# Fitting a nanobody to a tail fiber assembly protein

Let us begin with a histidine. It sits on a helix of our target, a tail fiber assembly protein, with an aspartate about a turn away on either side and a pair of leucines just beyond.

Here is the target: MKWNGDMWVDDPDAQRAKLVADATQHKTDLLNLADYKISILQDAVTYNLATDEESSMLESWRKFRVLVNRINENDPQNIIWPESPE

And here is our starting nanobody: QVQLVESGGGLVRTGGSLRLSCAASGSTSGFQFTKWYRQAPGLQREWIATIYGEHYVQYASSVEGRFTGSRENEETVYLYLNNLEPEDTAVYYCEVRRYSSFESYWGQGTQVTVSS

Predicted complex (target, then binder):
Amino acid sequence: MKWNGDMWVDDPDAQRAKLVADATQHKTDLLNLADYKISILQDAVTYNLATDEESSMLESWRKFRVLVNRINENDPQNIIWPESPE
Amino acid sequence: QVQLVESGGGLVRTGGSLRLSCAASGSTSGFQFTKWYRQAPGLQREWIATIYGEHYVQYASSVEGRFTGSRENEETVYLYLNNLEPEDTAVYYCEVRRYSSFESYWGQGTQVTVSS
């Protein structure tokens, strides 16, 4: 009945725990990526070196970060992951 | 689909170094993350690094300062393992993940064995 390796079968509590852990890690990855992208783009804007495309991309990444931060990783089956700006 | 092959593992003495490769084939467009994991016998798979796009890499504290990840191109990433210890003995896996769909692919793993 149950997996004794890497497969999830017929153990709903373990299956939920894995889904929550996976969503939590994925949310963390997206926030780390967004923070990195924003830091680079913000520097360009701050020092008046940004192209129009870079300024637009900064806004897109900031919106993306807001949406990702609102994700409820404890309800993984209902998550709609926002689309990446890139 | 995407297929991943890890390589570069082997037997090395304590203090030694290895370079692992993760080579992807197939359609890799739209995959933002390459992650490295390892699994020692009898233990849970441990995350060790995430390569975000071109130059941004995040490391687990257990390997930070000793391991360095880099992206060669869209298909290939490396993980440089330095100052290896017996506790680093494990099968090392890479995973690529599509950000918006939870879709991911794994390699078969490459064995790293560190002798004292």

Numbering runs sequentially along each chain, without an antibody scheme. Every structure, and every verdict on binding, is computed rather than measured.

At the outset, the binder's Phe33 lies against target His26, Asp29, Leu30 and Leu33, while its Lys35 forms a salt bridge with that aspartate. The CDR2 loop covers the target helix from Asp29 to Tyr36, and CDR3 reaches the target loop carrying Trp81. This is our first working design, and it stays until something beats it. All substitutions are in the binder.

1. We change phenylalanine 33 to tryptophan, in CDR1, and the binder is predicted to hold on more loosely than the working design. No reliable binding geometry emerges. Perhaps the larger ring cannot fit where phenylalanine meets the target's leucines.

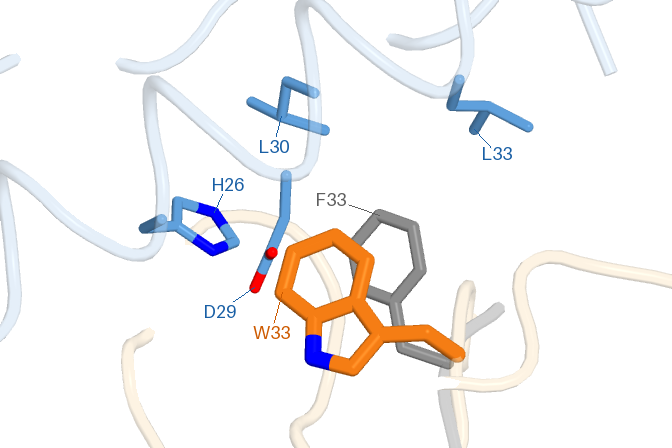
Phenylalanine 33 to tryptophan beside target His26, Asp29, Leu30 and Leu33, with the old side chain gray, the new one orange and the target blue. Dashes in these pictures mark polar contacts in a single prediction; the text follows the consensus of the predictions, so the two can differ.

2. With tyrosine 52 to arginine, in CDR2, the modelled interface is likely worse. Tyrosine hydrogen-bonds to target Asp29 and Asn32 and leans on Leu33, whereas the variant cannot be placed with confidence. A positive charge near the aspartate apparently cannot replace that ring.

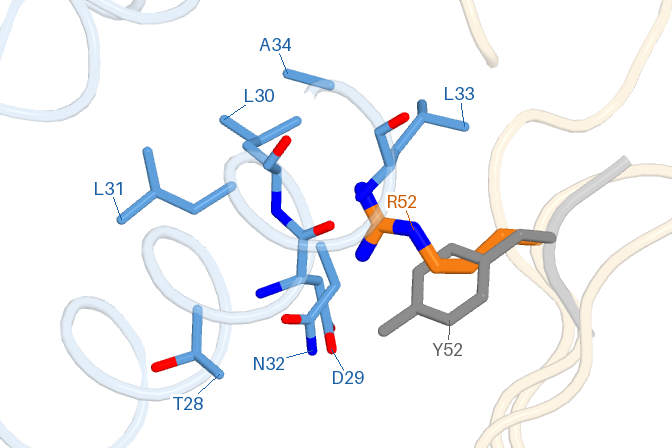
Tyrosine 52 to arginine, overlaid on the earlier pose, near target Asp29, Asn32 and Leu33.

3. Arginine 97 to asparagine, in CDR3, is expected to leave affinity about the same. Arginine only grazes target Asp22 and His26, and asparagine makes no lasting contact, so there seems little to lose. We keep the arginine.

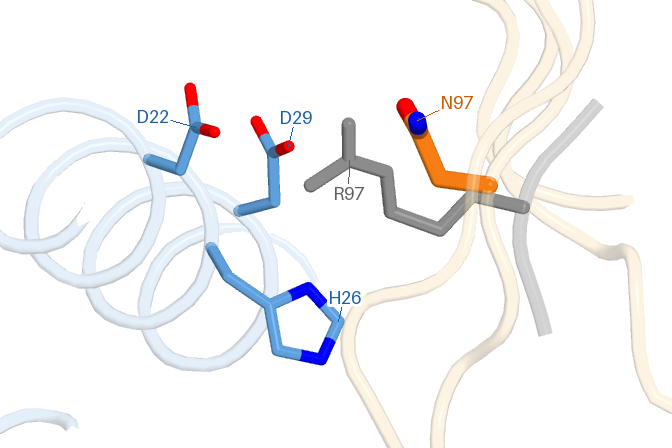
Arginine 97 to asparagine, near target Asp22, His26 and Asp29.

4. For tyrosine 52 to arginine with tyrosine 99 to valine, we compute weaker binding. In CDR3, Tyr99 normally rests against target Leu30, Glu83 and Ser84. The new complex is uncertain, and since Arg52 is unfavorable alone, we cannot judge valine's share.

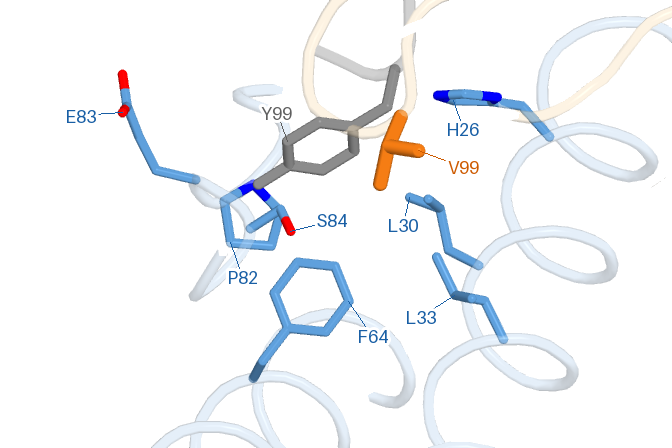
Tyrosine 99 to valine, near target His26, Leu30, Glu83 and Ser84.

5. After phenylalanine 33 to methionine and arginine 97 to phenylalanine, the predicted grip is looser. A flexible chain may cover the target's leucines less well than a ring, but we have no dependable structure and cannot separate the substitutions.

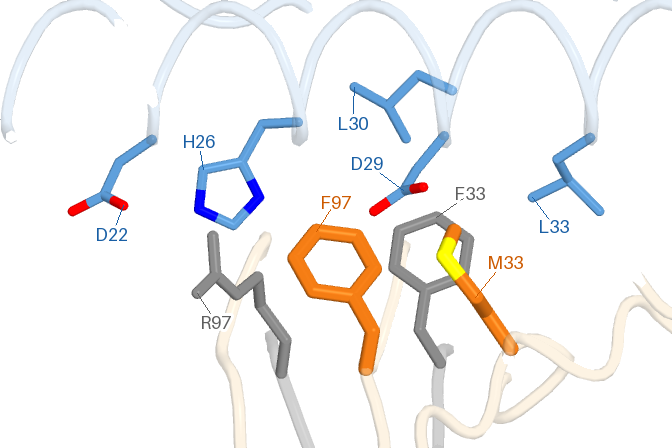
Phenylalanine 33 to methionine and arginine 97 to phenylalanine, near target Asp22, His26 and Leu30.

6. Phenylalanine 33 to asparagine likely gives a poorer modelled interface. The binder finds no convincing placement, plausibly because a small amide leaves target Leu30 and Leu33 without their hydrophobic partner in this design.

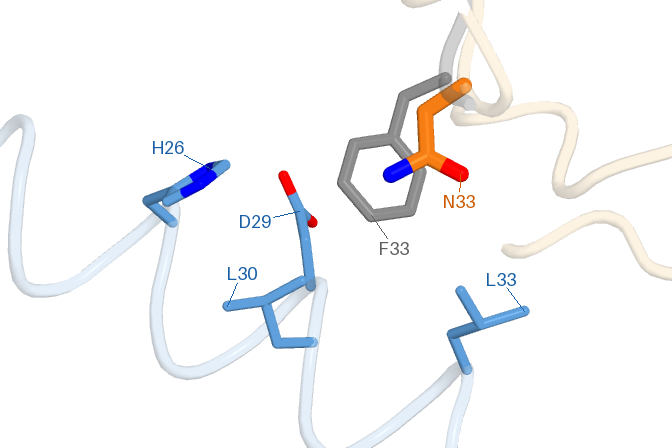
Phenylalanine 33 to asparagine, overlaid on the earlier pose, near target Leu30 and Leu33.

7. Combining phenylalanine 33 to tyrosine with tyrosine 52 to threonine compromises predicted affinity. Both original rings touch target Asp29 and Leu33, and the new contacts are unresolved. Threonine may be too short to reach, though either substitution could be responsible.

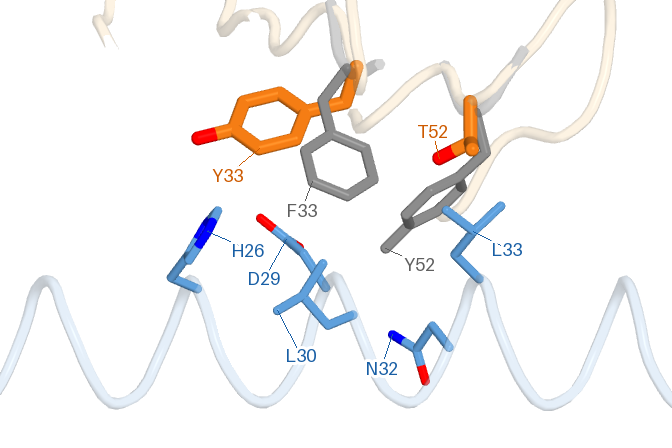
Phenylalanine 33 to tyrosine and tyrosine 52 to threonine, overlaid on the earlier pose, near target Asp29, Asn32 and Leu33.

8. Now take phenylalanine 33 to tyrosine alone: computed binding is weaker. One added hydroxyl is enough to make the placement unreliable, perhaps because it is awkward to bury against the target helix.

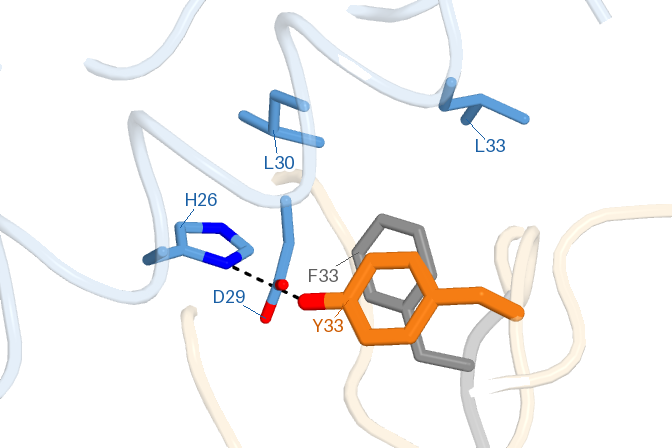
Phenylalanine 33 to tyrosine, near target His26, Asp29, Leu30 and Leu33.

9. After glutamine 58 to glycine, in CDR2, the binder is expected to hold on about as tightly. Its hydrogen bond to target Asn32 goes, as do both from binder Tyr52. In possible compensation, binder Thr50 bonds to target Asp29, and binder Trp47 meets target Gln25. The working design stays.

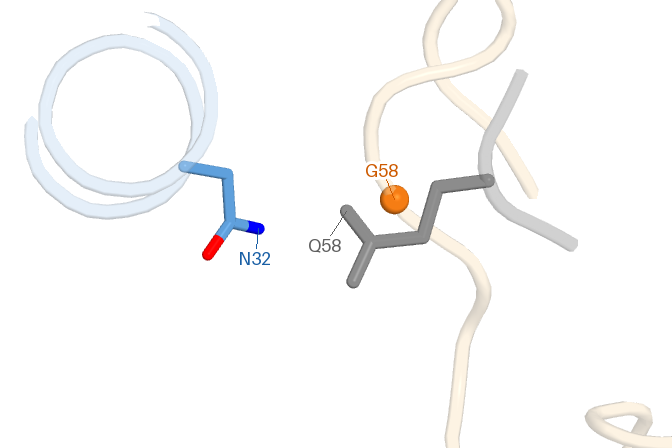
Glutamine 58 to glycine, beside target Asn32.

10. With phenylalanine 33 to glutamate and tyrosine 99 to phenylalanine, the computed interface is likely worse. We get no trustworthy contacts. Glutamate would put negative charge beside target Asp29 and the leucines, a plausible penalty, but the lost hydroxyl could also matter.

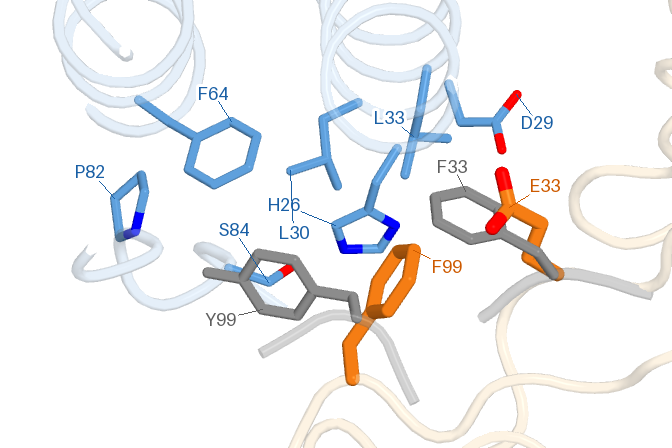
Phenylalanine 33 to glutamate and tyrosine 99 to phenylalanine, overlaid on the earlier pose, near target Asp29, Leu30 and Phe64.

11. Glutamine 58 to lysine roughly preserves predicted affinity. The hydrogen bond to target Asn32 dwindles to a glancing contact, again suggesting that it is dispensable. Lysine is not carried forward.

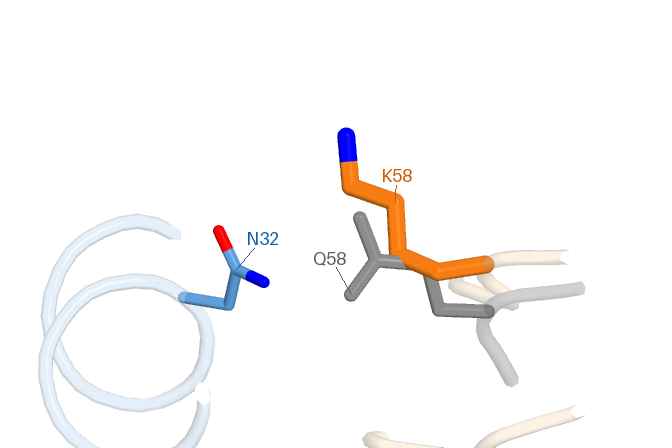
Glutamine 58 to lysine, beside target Asn32.

12. For tyrosine 52 to tryptophan with tyrosine 56 to threonine, we compute weaker binding. These CDR2 tyrosines together cover target Asp29, Asn32, Leu33 and Tyr36. Enlarging one and shrinking the other may spoil that fit, though the resulting structure is too uncertain to say.

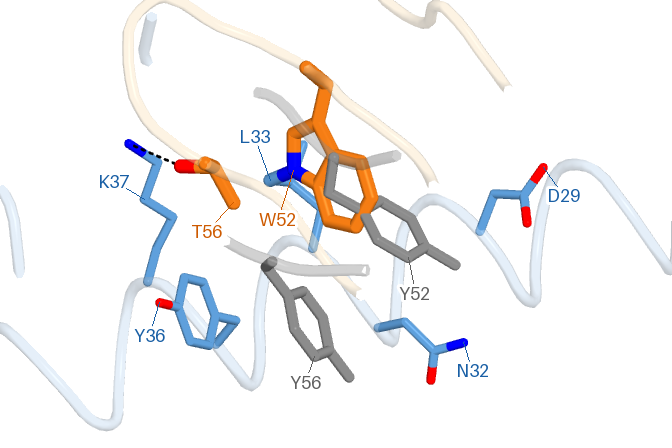
Tyrosine 52 to tryptophan and tyrosine 56 to threonine, near target Asp29, Asn32 and Tyr36.

13. After arginine 98 to histidine and phenylalanine 102 to glutamate, both in CDR3, the predicted hold is about the same. Position 98 still just brushes target His26. Glu102 trades target Asp22 and Ala23 for His26, and stays against Trp81, adding a hydrogen bond to it. A ring seems optional here, but we retain the starting design.

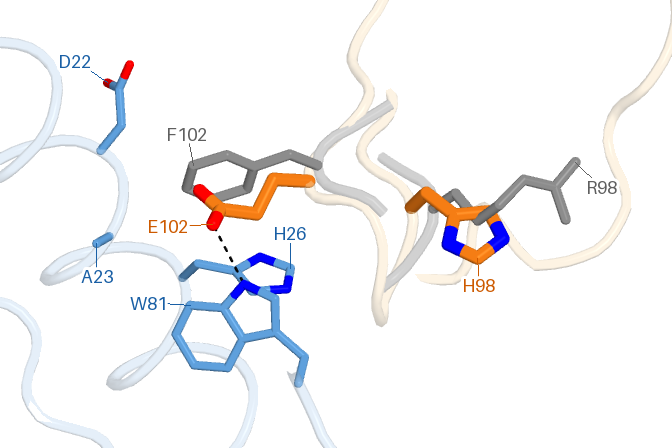
Arginine 98 to histidine and phenylalanine 102 to glutamate, near target Asp22, His26 and Trp81.

14. With glutamine 32 to leucine, in CDR1, and phenylalanine 102 to threonine, the modelled interface is likely far better. Glutamine skims target Ser84, while leucine has no consistent partner. Thr102 keeps target Asp22 and Trp81 and exchanges Ala23 for His26. Binder Arg97 gains a hydrogen bond to target His26 and a salt bridge to Asp29, which loses its bond from binder Tyr52. The smaller threonine may let CDR3 settle closer, but neither substitution is tested alone. Both enter the working design.

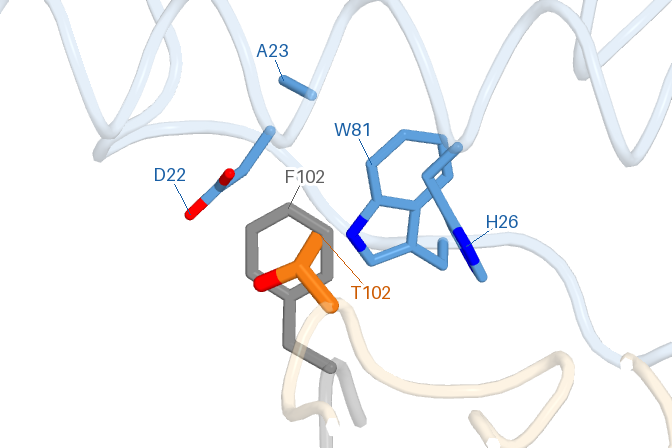
Phenylalanine 102 to threonine, near target Asp22, Ala23, His26 and Trp81.

15. Glycine 53 to leucine, in CDR2, leaves expected affinity about level. Neither residue steadily touches the target. Notice, though, that binder Leu32 takes over target Leu30 and Leu33 from binder Phe33, hinting that these neighbors can do the same job. We keep glycine.

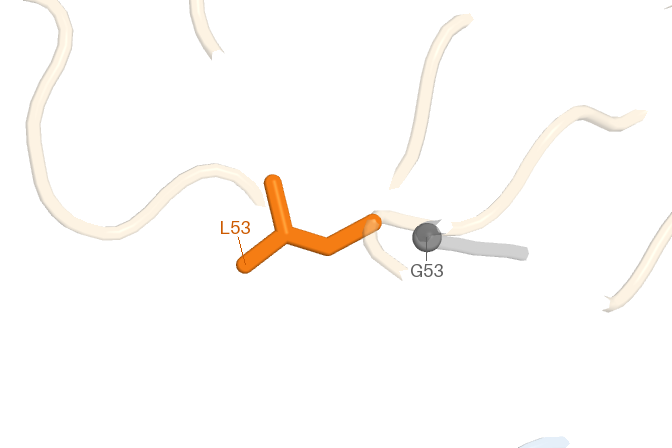
Glycine 53 to leucine, with no target residue close enough to draw.

16. For phenylalanine 33 to serine, we compute tighter binding. Serine gives up the ring's contacts, while binder Leu32 picks up target Leu30 and binder Tyr56 reaches target Leu33. The binder's Tyr52 leaves target Asn32 and bonds to Asp29, and its Arg97 loses the bond to target His26. Why does serine help when even asparagine hurt earlier? The background has changed, and Leu32 can plausibly now supply the hydrophobic cover. Ser33 joins the working design.

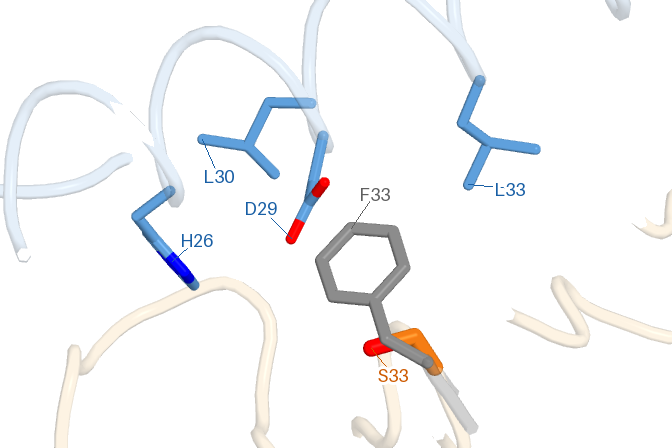
Phenylalanine 33 to serine, near target His26, Asp29, Leu30 and Leu33.

17. After serine 100 to threonine, in CDR3, the binder is predicted to hold on more tightly. Serine only skirts target Trp81, Pro82 and Glu83, whereas threonine settles against Glu83. The extra methyl group may provide enough packing to outweigh a lost backbone hydrogen bond from binder Ser101 to target His26. We carry Thr100 forward.

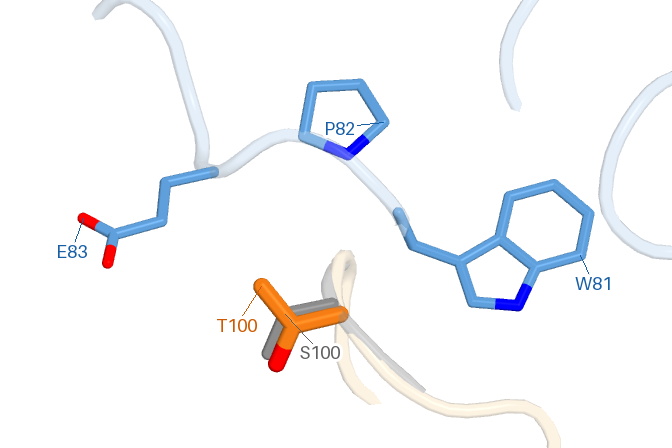
Serine 100 to threonine, near target Trp81, Pro82 and Glu83.

18. Tyrosine 99 to histidine sharply reduces predicted affinity. By now tyrosine nestles among target Leu30, Leu33, Trp61, Phe64, Glu83 and Ser84. Histidine keeps the backbone hydrogen bond to target His26 but rests only on Ser84, and is probably too small and polar for this largely hydrophobic pocket. Tyrosine stays.

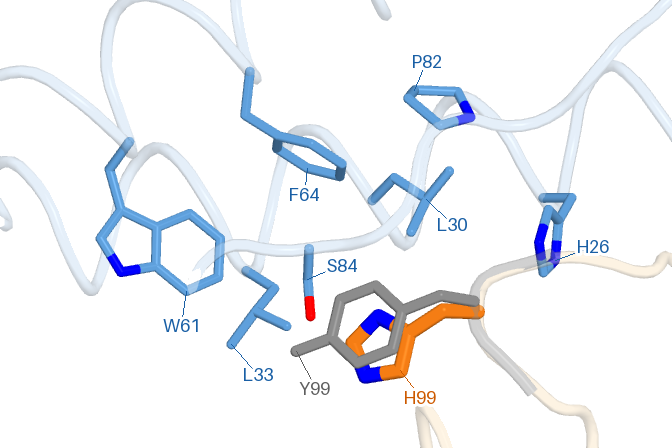
Tyrosine 99 to histidine, near target Leu30, Leu33, Trp61, Phe64 and Ser84.

19. For histidine 55 to asparagine, in CDR2, with threonine 102 to asparagine, we compute much weaker binding. His55 hardly reaches target Tyr36, while Thr102 sits against target Asp22, His26 and Trp81. That makes position 102 the likelier cause, but the substitutions come together and yield no reliable structure. We adopt neither.

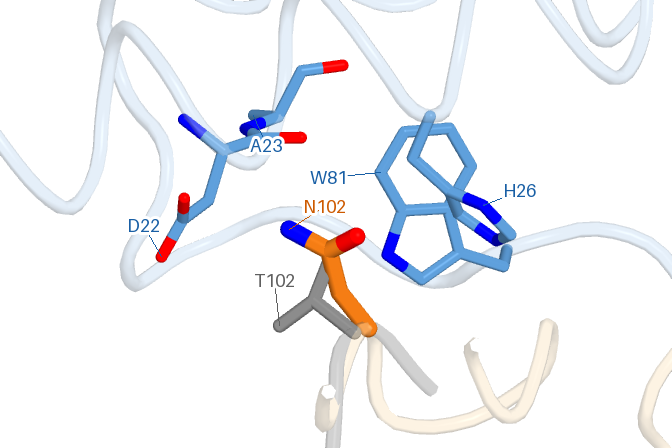
Threonine 102 to asparagine, near target Asp22, Ala23, His26 and Trp81.

Our best, then, is design 17, carrying glutamine 32 to leucine, phenylalanine 33 to serine, serine 100 to threonine and phenylalanine 102 to threonine. Its interface is modelled with confidence, and its predicted binding is far better than at the start.

Here is its sequence: QVQLVESGGGLVRTGGSLRLSCAASGSTSGFLSTKWYRQAPGLQREWIATIYGEHYVQYASSVEGRFTGSRENEETVYLYLNNLEPEDTAVYYCEVRRYTSTESYWGQGTQVTVSS

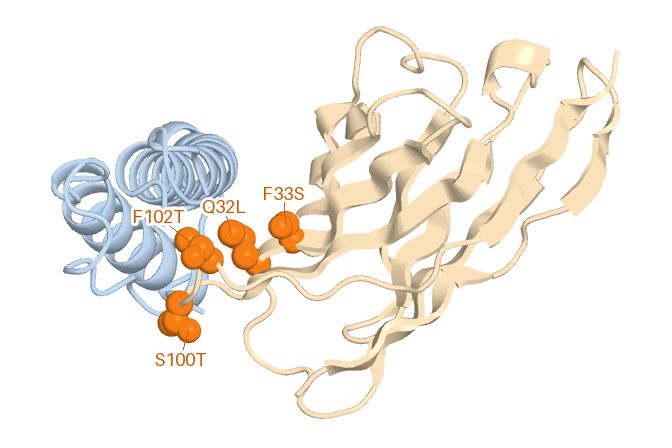
The whole final complex, with the target pale blue, the binder pale orange and the side chains that differ from the start as orange spheres.

So what does this target want? The predictions favor a large aromatic side chain at binder position 99, where tyrosine fills the pocket lined by target Leu30, Leu33, Trp61 and Phe64, while the CDR3 backbone hydrogen-bonds to our opening histidine, His26. They favor compact threonines nearby, at 100 against target Glu83 and, alongside the change at 32, at 102 against target Trp81. In the best design, binder Lys35 and Arg97 answer the negative charges of target Asp29 and Asp22, while binder Tyr52 and Tyr56 lie along the helix. Position 58 appears forgiving.

The target's leucines also seem to need hydrophobic cover from CDR1, either Phe33 or, better in this series, Leu32 with a small serine beside it. The predictions discourage replacing Phe33 without such backup, putting arginine at 52, or shrinking Tyr99 to histidine.